# Side-chain edits in a nanobody against the thioesterase YigI

The starting design is a nanobody that sets its three binding loops, CDR1 to CDR3, against the medium/long-chain acyl-CoA thioesterase YigI from Parvibaculaceae. Every structure and change in binding described here is predicted, not measured.

Target: MSPAATPAHDASPLAPIDTEKLDGELRRVADAVLGQPFTRLLGTRITEISAGTLTLAIDNRQDLSQQNGFIHGGVIGYLADNACAAVAGTMRPEGALGAVTAEYKINILRPAVGHTAVSRATIIRAGRSQSVTEARVSCITGTEEKLVAVALATISYLYP

Starting nanobody: QWQLVESGGGLVQAGGSLRLSCTASGRTFSRYAMGWYRQTAGNEREWVAFILGNGNTMYADSVKGRFTISRDNAKNTVYLQMNSLKPEDTAVYYCARVRAFGDDPSEADYWGQGTPVTVSS

The predicted pose of the binder on its target:
């Protein structure tokens, strides 16, 4: 008799979410992020999504590296920017067509060393014309997680 | 696919308190934002409070400092604690799963059937 399967959430916090269990705006955001060609090029996945919270993850590989073997700072910036914009979409106001990054600032705190990079984004303040969002980017190896960057962004909603 | 059921309404004197509850029968409750709206006779529903998936809360100016929204994700339940009630708080209170902030009731995904609250002078 086979042992019972461990729930994906408990056993693998880095596993992609099951978008088939989502509806409403969370499903719409998840589909939009996963449908971006750049998401597919880089191998980015969503590991958590809720109203006001979103986590992106990407597995490290040689072609994401800078010249010293660290994950390229551009990849870290992408994870912060994309997560900040996507999380604003989880509370998109009525009538908005989409959202774009108006600005963000990122501080790199450590070399990006690890097997997986995760960007954990939250809405700090949600407004009708724009939201302020934050992302914390970490690198994970086994059970160790080290914060490598933090970002603060202003995300503007687009209206007809 | 979601059903929302409110309870806890009733008659209370001005200055009193009530606690409303709303239980959801939907999957993945903890991922979605929930809110309370209210409606007086002859008027549109108006926003009262929201609680986001990350636990952050927002309140209409008319209820700030008097009302508190909270949730218990293990019980699929959202609450509205209403203190220092005034006659103008008299309304039918509706629970909703919301897709966006804040003050437009037309964009809720699901609505409850409402629980009446009467605040007497």

Numbering is sequential along each chain, not by an antibody scheme. In CDR1, Arg31 pairs with target Glu48, and Tyr32 hydrogen-bonds to target Asp23. In CDR2, Leu52 rests on target Met91. In CDR3, Arg97 and Arg99 pair with target Asp23 and Glu25, respectively.

Every edit is to the nanobody, and each variant is compared with its parent, the best design so far.

## Phe101→Pro

Phe101 in CDR3 lies against target Ala126 and Gly127. The change is predicted to help binding, and this variant becomes the parent. Pro101 only grazes target Met91, while binder Leu52 gains contact with target Ala51. The contacts hardly explain the gain; proline may stiffen the loop in a useful shape.

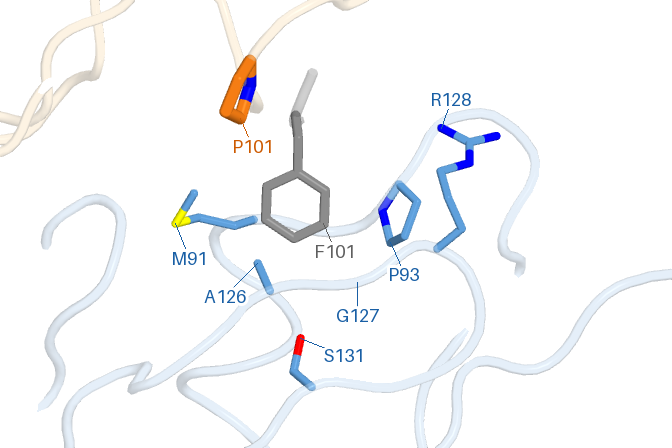
Phe101→Pro near target Met91, Ala126 and Gly127, with the old side chain gray, the new one orange and target residues blue. Throughout, dashed lines are the polar contacts of just the one model drawn; a bond that most other predictions lack is treated as absent in the text.

## Arg31→Ser/Tyr32→Val

Arg31 contacts target Glu48 through Ala51, and Tyr32 engages target Asp23 and Leu26. After these edits, the model shows a large loss in affinity, and the parent stays. No reliable pose emerges. Both replacements are probably too short to keep the polar contacts, but their effects cannot be separated.

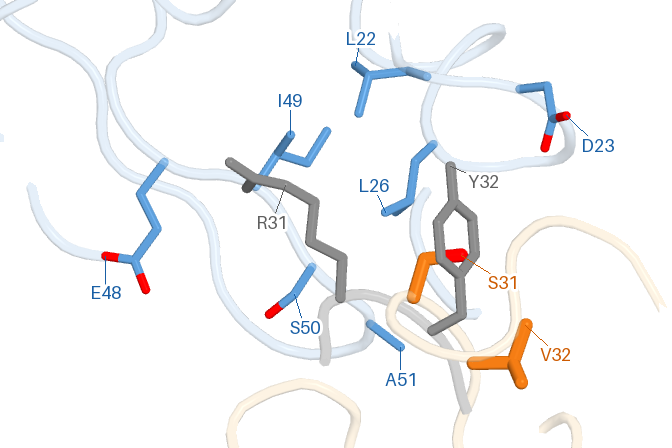
Arg31→Ser/Tyr32→Val near target Asp23, Leu26 and Glu48.

## Ala100→Phe

Ala100 in CDR3 just brushes target Met91. Predicted binding resembles that of the parent, which is retained. The ring reaches target Pro93 and Ala126 through Arg128, but binder Tyr110 loses a hydrogen bond to target Asp23, possibly offsetting the added packing.

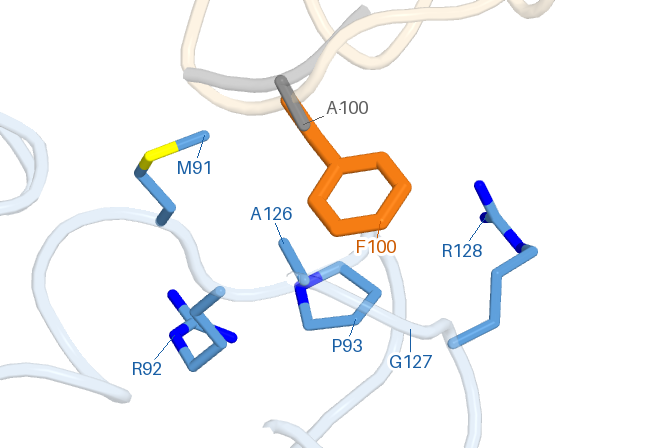
Ala100→Phe near target Pro93, Ala126 and Arg128.

## Ser30→Arg/Ala100→Phe

Ser30 in CDR1 lightly touches target Ser50, as Ala100 does target Met91. The double change is predicted to help binding, and both edits carry forward. Arg30 forms a salt bridge with target Glu48, while Phe100 covers target Met91, Pro93 and Ala126 through Arg128. Since Phe100 alone is neutral, the gain seems to come from Arg30 or from the combination.

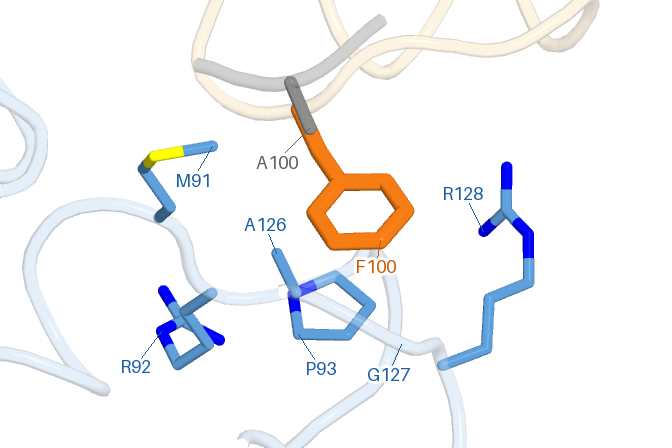
The Ala100→Phe edit near target Met91, Pro93 and Arg128.

## Arg30→His/Tyr32→Arg

Arg30 pairs with target Glu48, and Tyr32 holds target Asp23 and Leu26. After these edits, computed affinity falls far below the parent's, with no dependable pose. Losing the tyrosine's contacts is a plausible cause, though neither edit is isolated.

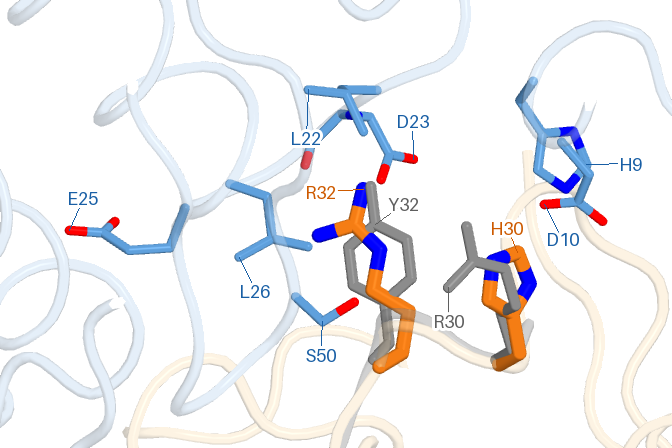
Arg30→His/Tyr32→Arg laid onto the parent's pose, near target Asp23, Leu26 and Ser50.

## Arg97→Gly

Arg97, at the base of CDR3, forms a salt bridge with target Asp23. Predicted binding trails the parent's by a wide margin, and the nanobody's placement becomes uncertain. Glycine removes the charge pair and may also loosen the loop.

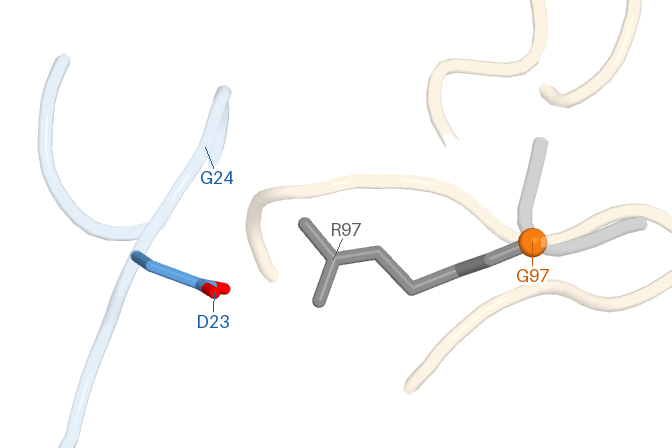
Arg97→Gly laid onto the parent's pose, beside target Asp23 and Gly24.

## Tyr110→Arg

Tyr110 in CDR3 makes only slight contact with target Asp23. The change is neutral for predicted binding and is not kept. Arg110 forms a salt bridge with that aspartate, perhaps adding little because binder Arg97 already pairs with it.

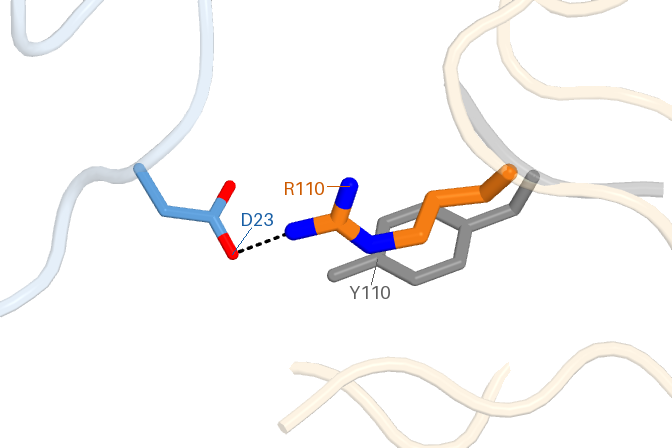
Tyr110→Arg beside target Asp23.

## Arg97→Thr

Threonine replaces the arginine paired with target Asp23. After this edit, the binder is expected to lose much of its affinity, and no clear pose is found. Threonine restrains the backbone more than glycine does, so their shared loss points to arginine's missing charge and reach.

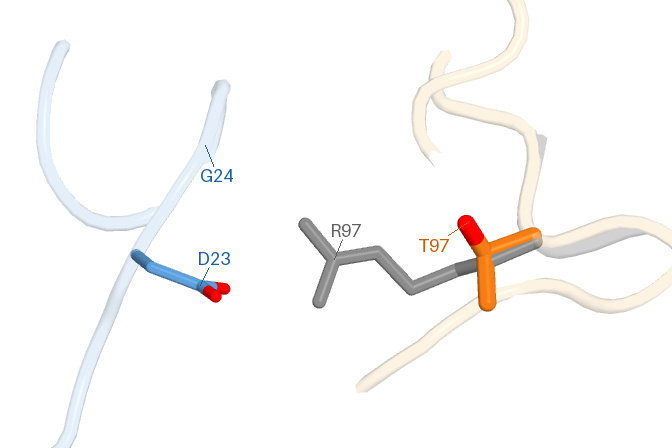
Arg97→Thr laid onto the parent's pose, beside target Asp23 and Gly24.

## Phe100→Tyr

Phe100 lies across target Met91, Pro93 and Ala126 through Arg128. Modelled binding is close to that of the parent, which stays. Tyr100 hydrogen-bonds to the backbone of target Ala126 and Arg128 but leaves Met91. The new bonds may only repay the lost packing and the cost of stripping water from the hydroxyl.

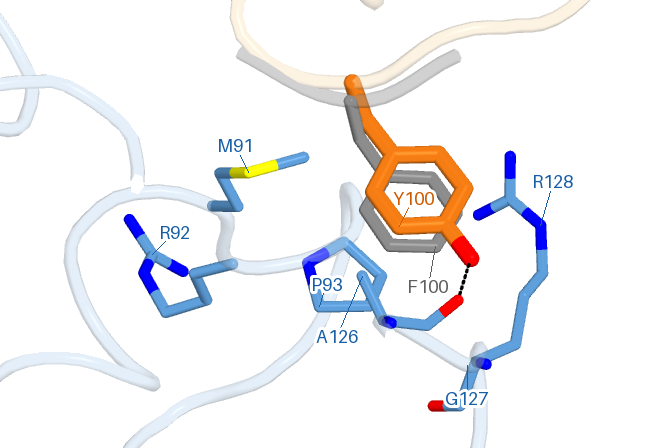
Phe100→Tyr near target Met91, Ala126 and Arg128.

## Tyr32→Ile

Tyr32 hydrogen-bonds to both the side chain and backbone of target Asp23 and leans on Leu26. The change is predicted to hurt binding severely, leaving no trustworthy pose. Isoleucine is hydrophobic but has neither ring nor hydroxyl, suggesting that nonpolar bulk is insufficient here.

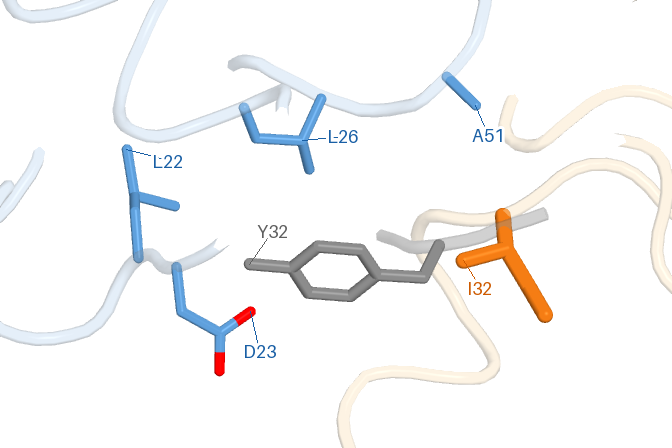
Tyr32→Ile near target Asp23 and Leu26.

## Ala33→Val

Ala33 in CDR1 grazes target Ala51. After this edit, computed affinity drops sharply and the pose is unresolved. So slight a contact does not explain the loss; branched valine may crowd the interface or distort CDR1.

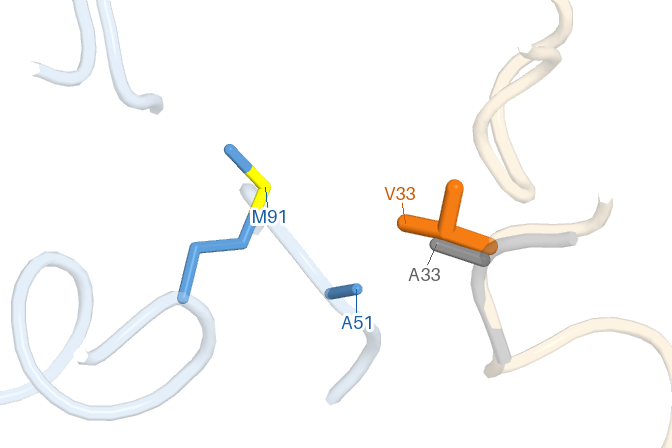
Ala33→Val near target Ala51 and Met91.

## Phe100→Trp

Tryptophan replaces the ring lying against target Met91, Pro93 and Ala126 through Arg128. Predicted binding trails that of the parent. Trp100 touches the same residues, so its larger ring may simply fit less comfortably. Binder Arg99 also comes near target Arg92, a possible source of repulsion.

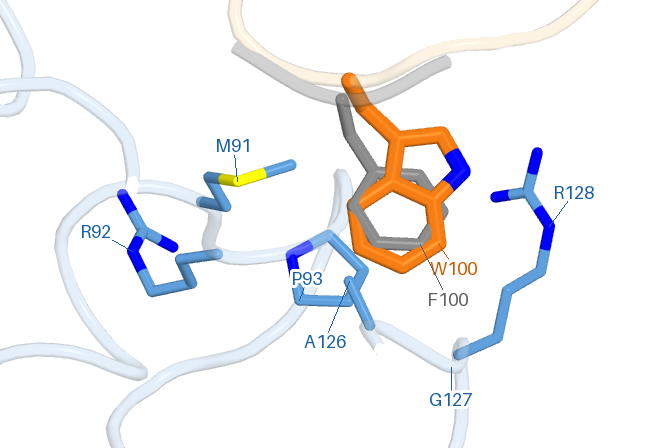
Phe100→Trp near target Met91, Pro93 and Arg128.

## Arg31→Tyr

Arg31 pairs with target Glu48, hydrogen-bonds to the backbone of Ile49 and rests on Ser50. The change greatly hurts modelled binding, and no pose is convincing. Tyrosine lacks the positive charge and probably cannot reproduce arginine's fit along this strand.

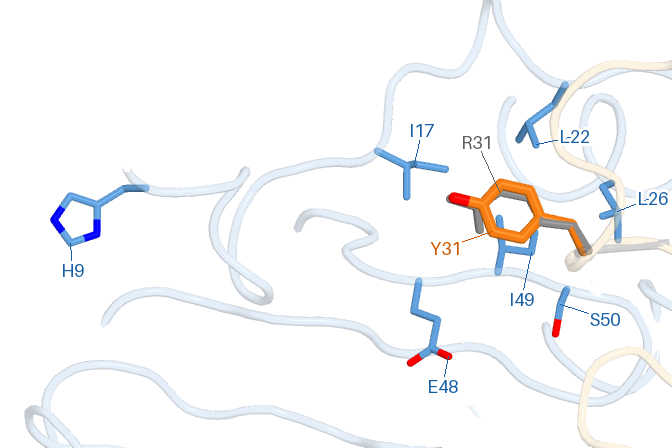
Arg31→Tyr near target Glu48, Ile49 and Ser50.

## Arg99→Gly

In the current parent, Arg99 lies against target Glu25 and pairs with target Glu94. After this edit, a large loss in affinity is predicted, without a reliable pose. Glycine offers no side chain to either acid, and extra CDR3 flexibility may add to the cost.

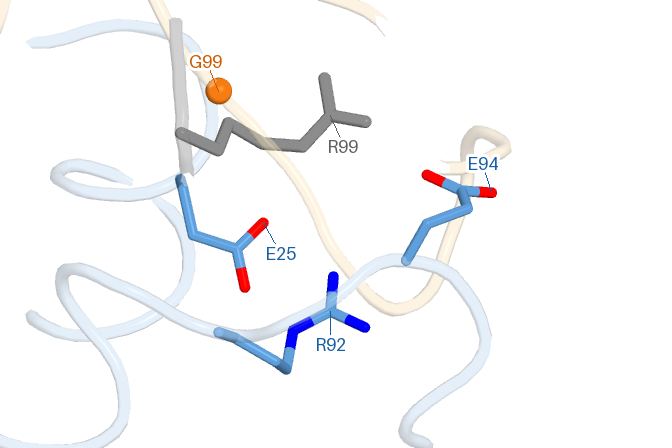
Arg99→Gly laid onto the parent's pose, near target Glu25, Arg92 and Glu94.

## Arg30→Tyr/Phe50→Leu

Arg30 pairs with target Glu48, and Phe50 in CDR2 contacts target Met91. Predicted binding resembles the parent's, and neither edit is kept. Tyr30 skims target Glu48 and Ser50, while Leu50 has no lasting target contact. Binder Arg31 gains packing against target Leu22 and Leu26, which may compensate.

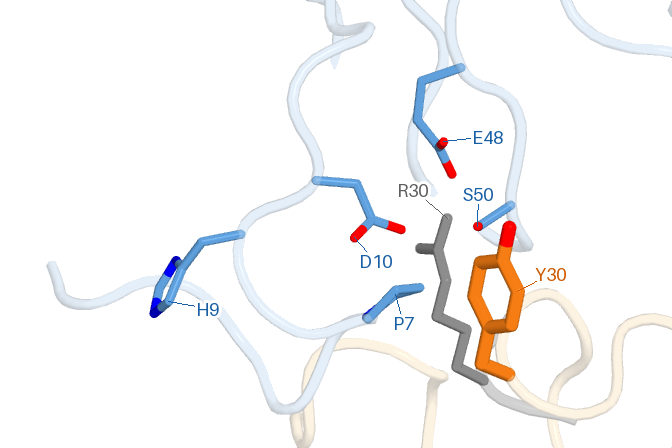
The Arg30→Tyr edit near target Glu48 and Ser50.

## Tyr32→Lys

Lysine replaces the tyrosine that engages target Asp23 and Leu26. The change is predicted to hurt binding badly, and the complex has no well-defined pose. A positive charge apparently cannot substitute for a rigid ring that positions a hydroxyl beside the aspartate.

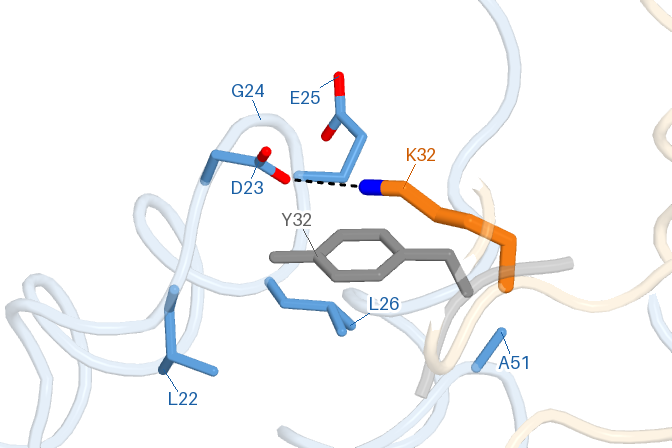
Tyr32→Lys near target Asp23, Glu25 and Leu26.

## Tyr110→His

Tyr110 only brushes target Asp23. After this edit, expected affinity is level with that of the parent, which is retained. His110 makes no persistent target contact, suggesting that this position contributes little.

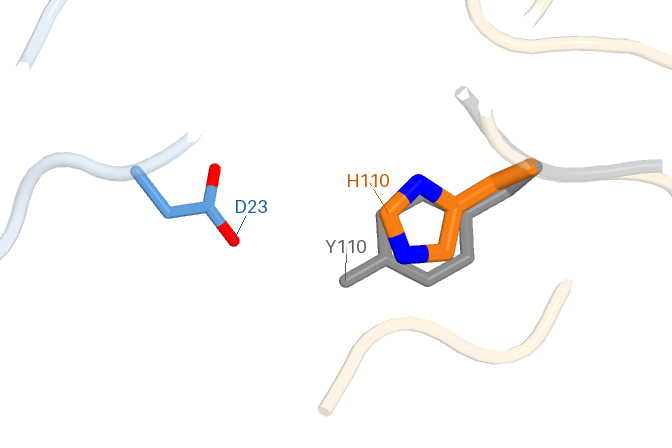
Tyr110→His beside target Asp23.

## Ser106→Ile

Ser106 in CDR3 rests against target Glu94. Predicted binding surpasses the parent's, and the edit is kept. Ile106 makes only glancing contact with target Arg128, too little to explain the gain; it may instead favor a better CDR3 conformation.

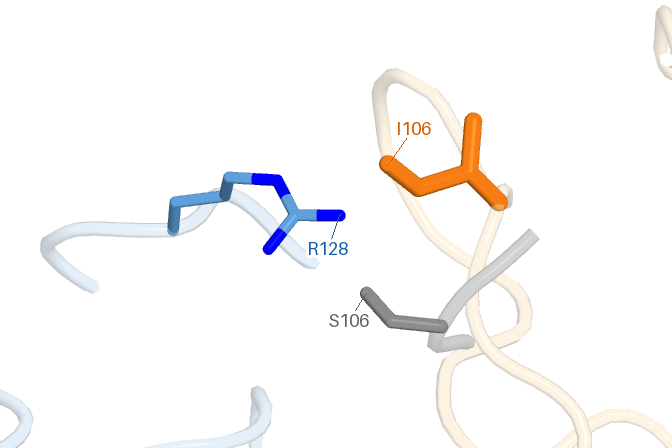
Ser106→Ile beside target Arg128, with the parent laid onto the new pose.

## What this target wants from a binder

The best design carries Ser30→Arg/Ala100→Phe/Phe101→Pro/Ser106→Ile. It is predicted to bind far better than the start, with a confidently modelled interface.

Final nanobody: QWQLVESGGGLVQAGGSLRLSCTASGRTFRRYAMGWYRQTAGNEREWVAFILGNGNTMYADSVKGRFTISRDNAKNTVYLQMNSLKPEDTAVYYCARVRFPGDDPIEADYWGQGTPVTVSS

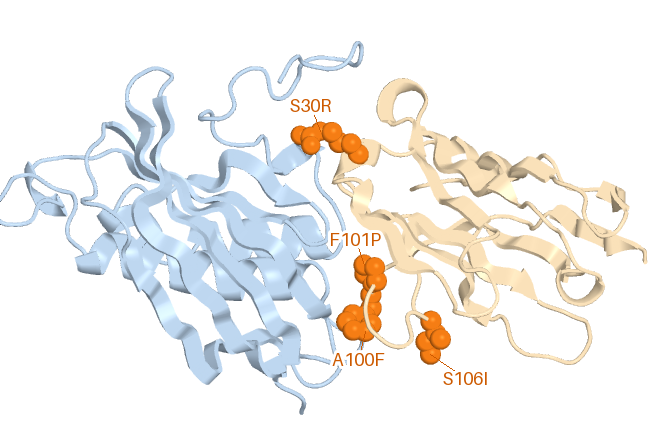
The final complex, with the target pale blue, the binder pale orange and side chains that differ from the start as orange spheres.

The predictions favor long, positive side chains facing the target's acids: binder Arg31 at Glu48, Arg97 at Asp23, and Arg99 at Glu25 or Glu94. They also favor binder Tyr32, whose hydroxyl and ring suit target Asp23 and Leu26, and a small alanine at position 33. Every tested replacement at these positions brings a large predicted loss, so they are best preserved.

Against target Pro93 and Ala126 through Arg128, binder position 100 accepts phenylalanine or tyrosine, while tryptophan is best avoided. Proline at 101 and isoleucine at 106 are favored, perhaps for loop shape. In the final model, this loop also pairs binder Asp103 with target Arg125, and binder Glu107 with target Arg128.

Binder position 30 appears to benefit from arginine without requiring it, and position 110 tolerates change. As Arg110 and Tyr100 illustrate, an extra salt bridge or hydrogen bond need not improve predicted binding.